# Antibody variants against the BRCT domain of a DNA ligase

The target was the BRCT domain of DNA ligase from Sorangium cellulosum.

Target sequence: EAEGPLAGLTFCFTGAGARPRGELTHLVESSGGRVLNSVTKELNYLVIADVASTSSKAVKARKYGTKLITEDDLDKLIAERRGG

Starting antibody Fv, numbered sequentially along each chain: VH: QVQLQQSDAELVKPGASVKISCKASGYDITLYNMHWVKQKPEQGLEWIGYILLDRGTTKYNEKFKGKATLTADKSSSTAYMQLNSLTSEDSAVYFCKMQRFGYWGQGTTLTVSS VL: DIVMTQSQKFMSTSLGNRVSVTCKASQNVNDYLAWFQQKPGQSPKTLIYSATTRASGVPDRFTGSGSGTDFTLTINNVQSEDLAEYFCQQYYRAPRTFGGGTKLEIK

All structures and effects described here are computational predictions, untested by experiment.

## Heavy F101N + light R93H

Heavy F101N + light R93H was predicted to leave binding about the same, so the starting design stayed. In CDR-H3, Asn101 only grazed the target, as Phe101 had. In CDR-L3, His93 kept the arginine's contact with target Glu1 and added a hydrogen bond to its backbone. Elsewhere, heavy Lys59 gained a salt bridge to target Glu3 while heavy Asp28 lost one to target Lys67.

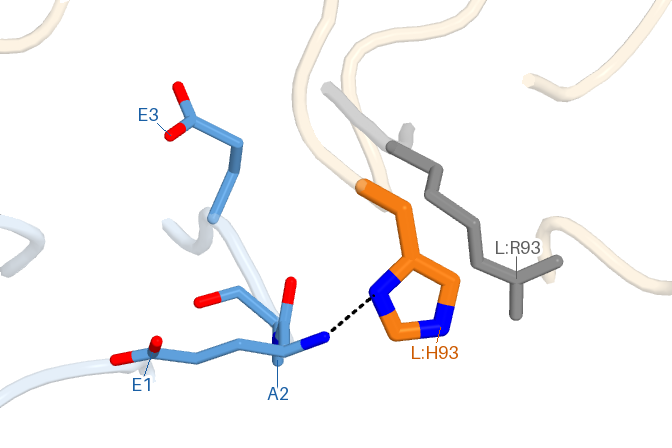
Light R93H near target Glu1, Ala2 and Glu3, with the old side chain gray, the new one orange and target residues blue. Here and below, any dashes link polar atoms that lie close in one sampled model; some don't hold up in repeat predictions, and the text doesn't count them.

## Heavy F101E

No real shift in affinity was expected from heavy F101E, and it was not kept. Like phenylalanine, glutamate hardly reached target Glu80 and Gly83. Tolerance of a negative charge here suggested that this side chain contributed little.

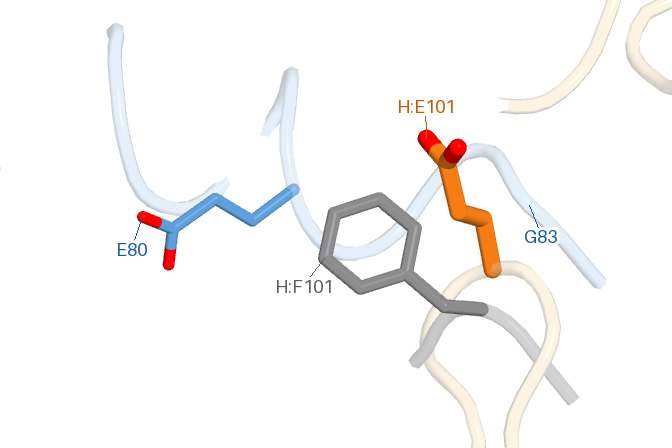
Heavy F101E beside target Glu80 and Gly83.

## Heavy L31N

Heavy L31N, in CDR-H1, made little difference to predicted binding and was set aside. Leucine had rested against target Tyr45. Asparagine contacted and hydrogen-bonded to both Tyr45 and target Lys67, keeping the backbone bond to target Arg81. The new bonds may only have repaid the cost of pulling polar groups out of water.

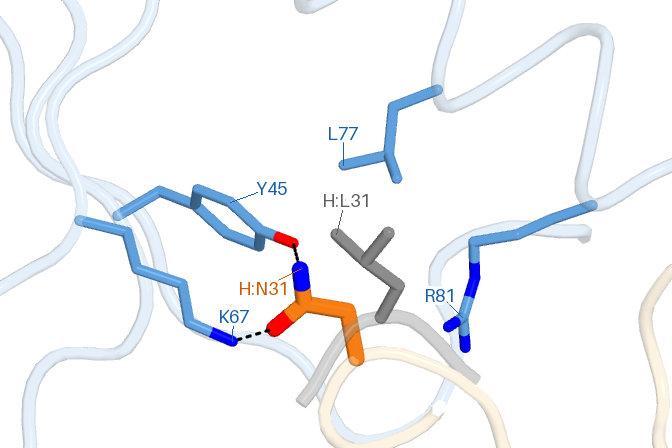
Heavy L31N with target Tyr45, Lys67, Leu77 and Arg81.

## Light Y91M

Light Y91M was predicted to impair binding and was dropped. This CDR-L3 tyrosine had lain against target Gly84 and hydrogen-bonded to the backbone of target Arg82. The variant could not be placed reliably, so its contacts were unknown. A flexible methionine may have been a poor substitute for a flat ring.

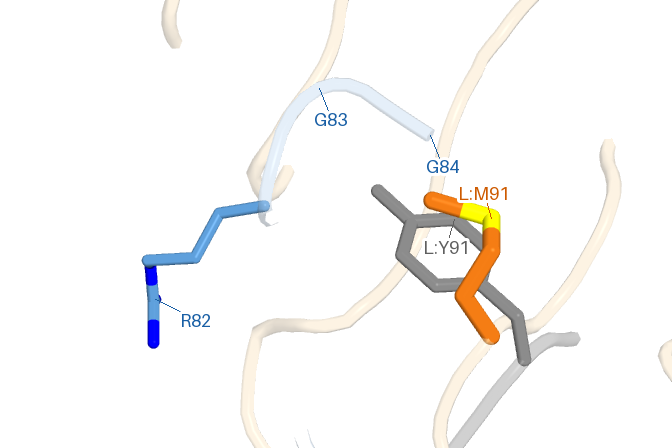
Light Y91M near target Arg82, Gly83 and Gly84.

## Heavy D54N

The heavy D54N variant was expected to be a weaker binder and was discarded. In CDR-H2, aspartate had hydrogen-bonded to target Asn44; with asparagine, the binding arrangement was uncertain. The two are nearly the same shape, so the charged carboxylate, a stronger hydrogen-bond acceptor, probably mattered.

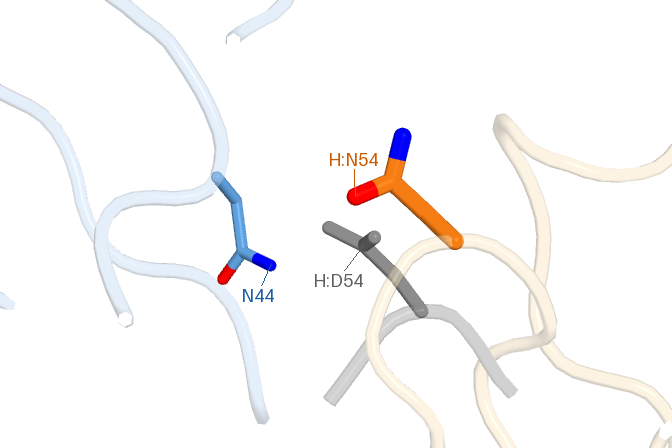
Heavy D54N next to target Asn44.

## Heavy Y32F + R55K

Heavy Y32F + R55K was predicted to improve binding and became the best design so far. In CDR-H1, Phe32 still lay against target Glu80 and Arg81 but lacked the tyrosine's hydrogen bond to Glu80. In CDR-H2, Lys55 kept the bond to the backbone of target Lys41, giving up the arginine's contacts with target Glu42 and Leu43. Heavy Gln99 gained packing and a hydrogen bond with target Arg81. This variant alone could not show which change helped.

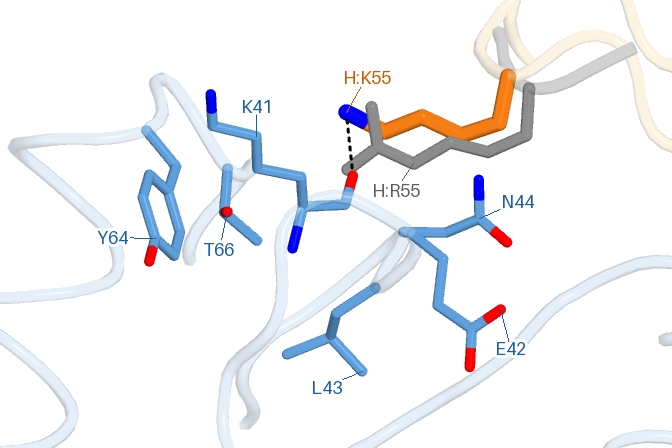
Heavy R55K with target Lys41, Glu42, Leu43 and Asn44.

## Heavy R100I

Heavy R100I was predicted to diminish binding sharply and was rejected. This CDR-H3 arginine had formed a salt bridge with target Glu80 in the starting design, though it only brushed that residue in the best design so far. The isoleucine variant gave no trustworthy model. Such light contact did not explain so large a loss, but a positive charge near Glu80 may still have counted.

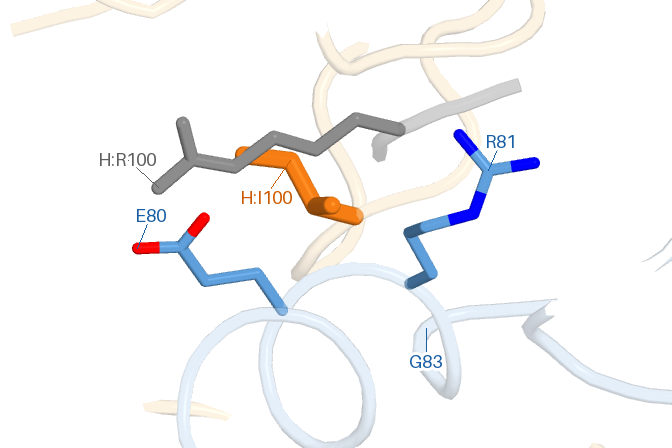
Heavy R100I near target Glu80, Arg81 and Gly83.

## Heavy F32Y

Restoring tyrosine with heavy F32Y was expected to reduce affinity, so Phe32 stayed. The hydrogen bond to target Glu80 returned, but heavy Gln99 lost its recently gained contacts with target Arg81. With Lys55 unchanged, this isolated a benefit of phenylalanine. The hydroxyl apparently cost more in its surroundings than its bond provided.

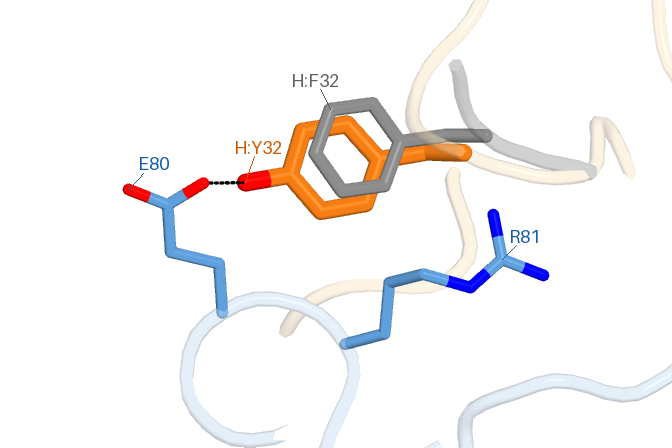
Heavy F32Y against target Glu80 and Arg81.

## Heavy K55E

A far weaker binder was expected from heavy K55E, and it was not pursued. Lysine had donated a hydrogen bond to the backbone of target Lys41, and the glutamate variant had no dependable placement. Arginine and lysine can both donate to backbone carbonyls. Glutamate cannot, and it may also have been repelled by target Glu42.

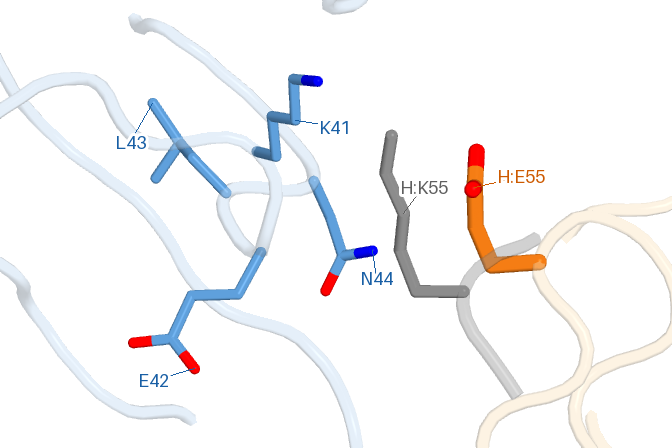
Heavy K55E near target Lys41, Glu42, Leu43 and Asn44.

## Light Y91W

Light Y91W was predicted to boost binding, making it the best design so far. Tyrosine had by then been packing only against target Gly84, whereas tryptophan spanned target Gly4, Pro5, Arg82 and Gly84. Heavy Phe32 also reached target Leu77 and heavy Phe101 engaged target Glu80, although heavy Gln99 lost a hydrogen bond to target Arg81. Together with the methionine result, this suggested a preference for a broad aromatic ring bridging both ends of the target chain.

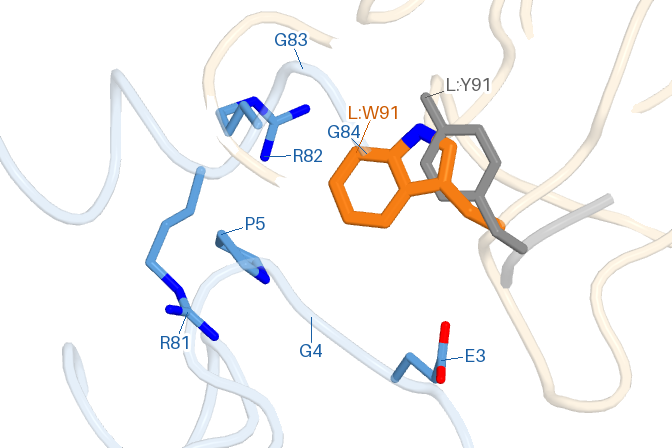
Light Y91W among target Gly4, Pro5, Arg82 and Gly84.

## Heavy N33L

With heavy N33L, binding was predicted to be impaired, and asparagine was retained. This CDR-H1 residue had hydrogen-bonded to target Arg81 and the backbone of target Ala7. Leucine merely leaned against Arg81. It is similar in size but nonpolar, and probably left those polar groups without a partner.

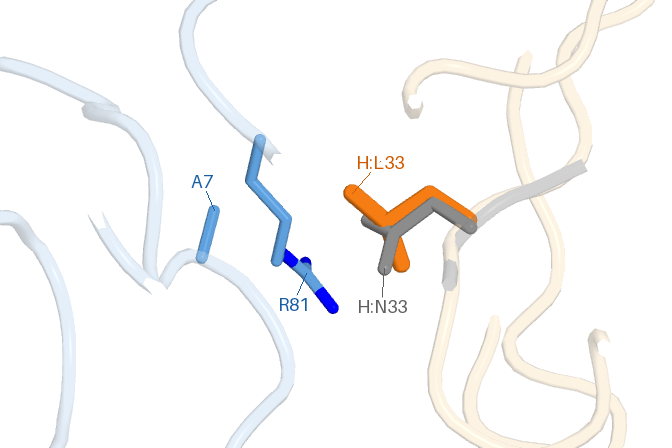
Heavy N33L with target Ala7 and Arg81.

## Light D31A + Y49L

Light D31A + Y49L was expected to leave affinity essentially unchanged and was not adopted. In CDR-L1, Ala31 lost the aspartate's salt bridge to target Arg82, and light Ser50 lost its bonds to that residue too. In the framework, Leu49 kept the tyrosine's packing against target Arg82 and Gly83 and added a backbone hydrogen bond to Gly83. Gains elsewhere, including a salt bridge from heavy Lys59 to target Glu3, may have offset the losses.

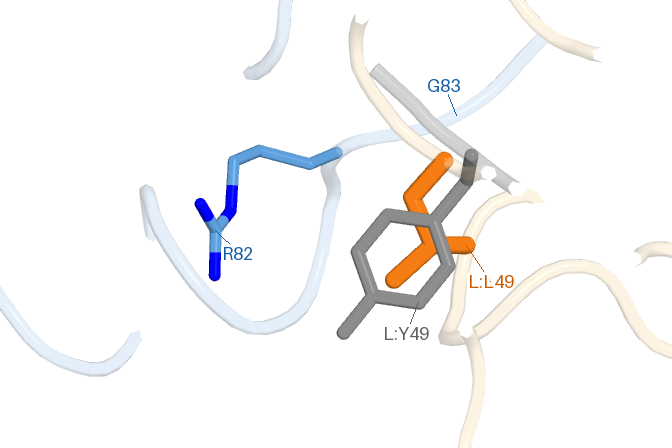
Light Y49L beside target Arg82 and Gly83.

## Heavy H35N + T57Q

Heavy H35N + T57Q was predicted to diminish binding, and neither change was kept. Before and after, position 35 in CDR-H1 only skimmed target Gly84, and position 57 in CDR-H2 only skimmed target Gly8. New hydrogen bonds appeared elsewhere, but heavy Asn33 lost its bond to target Arg81. That echoed N33L and may have been the cause, though neither change could be singled out.

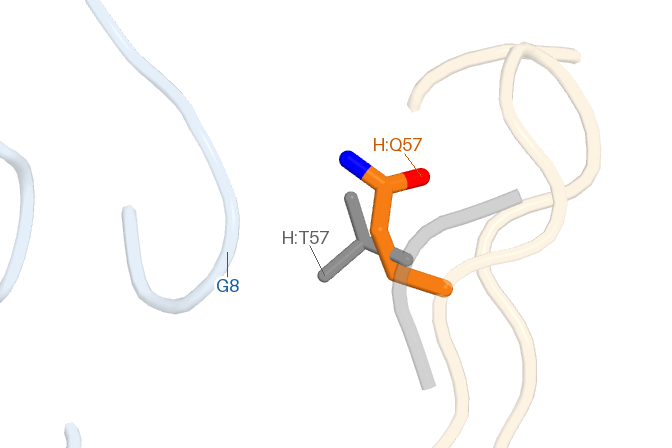
Heavy T57Q near target Gly8.

## Heavy L52I

Heavy L52I was expected to enhance affinity and became the best design so far. In CDR-H2, leucine had been contacting target Leu9; isoleucine covered target Gly8 as well, and heavy Leu31 gained contact with target Asn44. Heavy Asp28 lost its salt bridge to target Lys67, and heavy Phe101 its backbone bond to target Glu80. Branching closer to the backbone may have given a snugger fit that outweighed these losses.

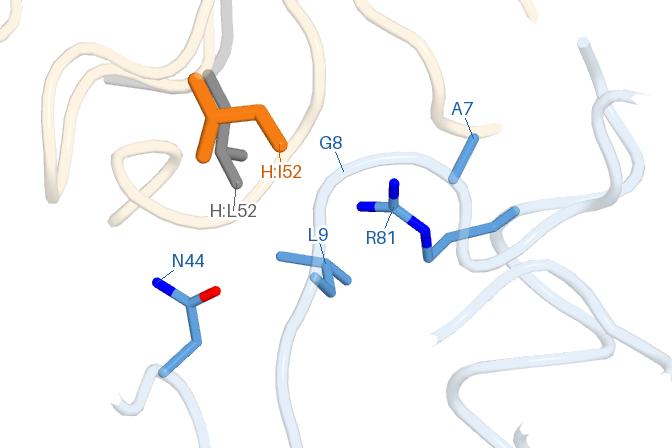
Heavy L52I with target Ala7, Gly8 and Leu9.

## Heavy F101V

Predicted binding held about steady with heavy F101V, so phenylalanine remained. Valine exchanged the ring's contact with target Glu80 for one with target Gly83. As with asparagine and glutamate, the position seemed permissive.

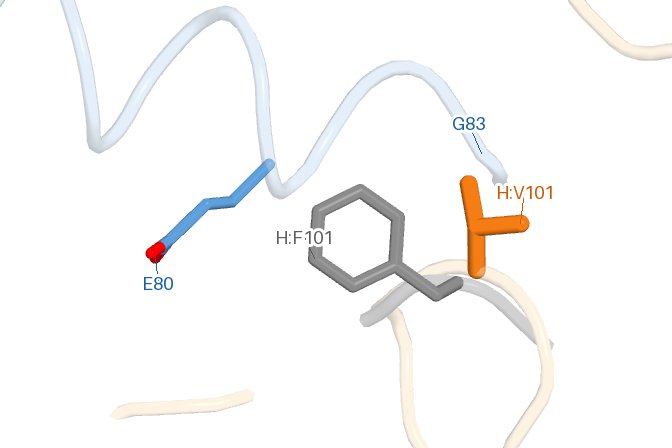
Heavy F101V near target Glu80 and Gly83.

## Heavy Y50A

Heavy Y50A was expected to reduce affinity and was not kept. This CDR-H2 tyrosine had made only glancing contact with target Ala7 and Gly8, and alanine made no lasting contact. The contacts explained little, though the ring may have supported neighboring antibody residues.

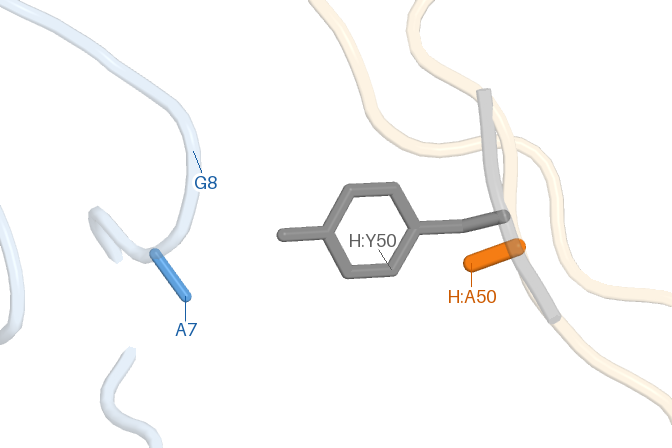
Heavy Y50A near target Ala7 and Gly8.

## The final design

The best design overall carried heavy Y32F + L52I + R55K and light Y91W. It was expected to be a much stronger binder than the starting design, and its interface was modelled with confidence.

Final sequence: VH: QVQLQQSDAELVKPGASVKISCKASGYDITLFNMHWVKQKPEQGLEWIGYIILDKGTTKYNEKFKGKATLTADKSSSTAYMQLNSLTSEDSAVYFCKMQRFGYWGQGTTLTVSS VL: DIVMTQSQKFMSTSLGNRVSVTCKASQNVNDYLAWFQQKPGQSPKTLIYSATTRASGVPDRFTGSGSGTDFTLTINNVQSEDLAEYFCQQWYRAPRTFGGGTKLEIK

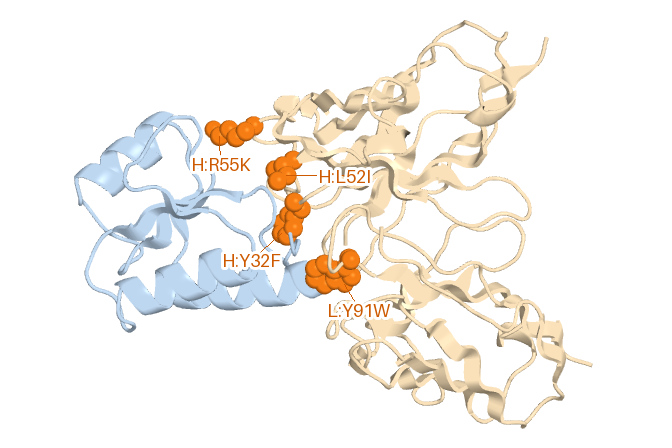
The final complex, with the target pale blue, the antibody pale orange and side chains that differ from the start as orange spheres.

## What this target wants from a binder

The predictions favored close-fitting hydrophobic side chains at three sites: tryptophan at light 91 across target Gly4, Pro5, Arg82 and Gly84; phenylalanine at heavy 32 against target Leu77 and Arg81; and isoleucine at heavy 52 over target Gly8 and Leu9.

Around these, they favored keeping polar anchors: heavy Asn33 for target Ala7 and Arg81, heavy Asp54 for target Asn44, a positive residue at heavy 55 for the backbone of target Lys41, and heavy Arg100 for target Glu80. Heavy Lys97, heavy Gln99 and light Arg96 also held the target's C-terminal end, but were never varied. Heavy 101 tolerated diverse side chains, and heavy 31 accepted asparagine.

The predictions argued most strongly against glutamate at heavy 55 and isoleucine at heavy 100. They also disfavored replacing the rings at light 91 and heavy 50 with nonaromatic side chains, making heavy 33 nonpolar, neutralizing heavy 54, and combining heavy H35N + T57Q. An extra hydrogen bond was not by itself a sign of better predicted binding.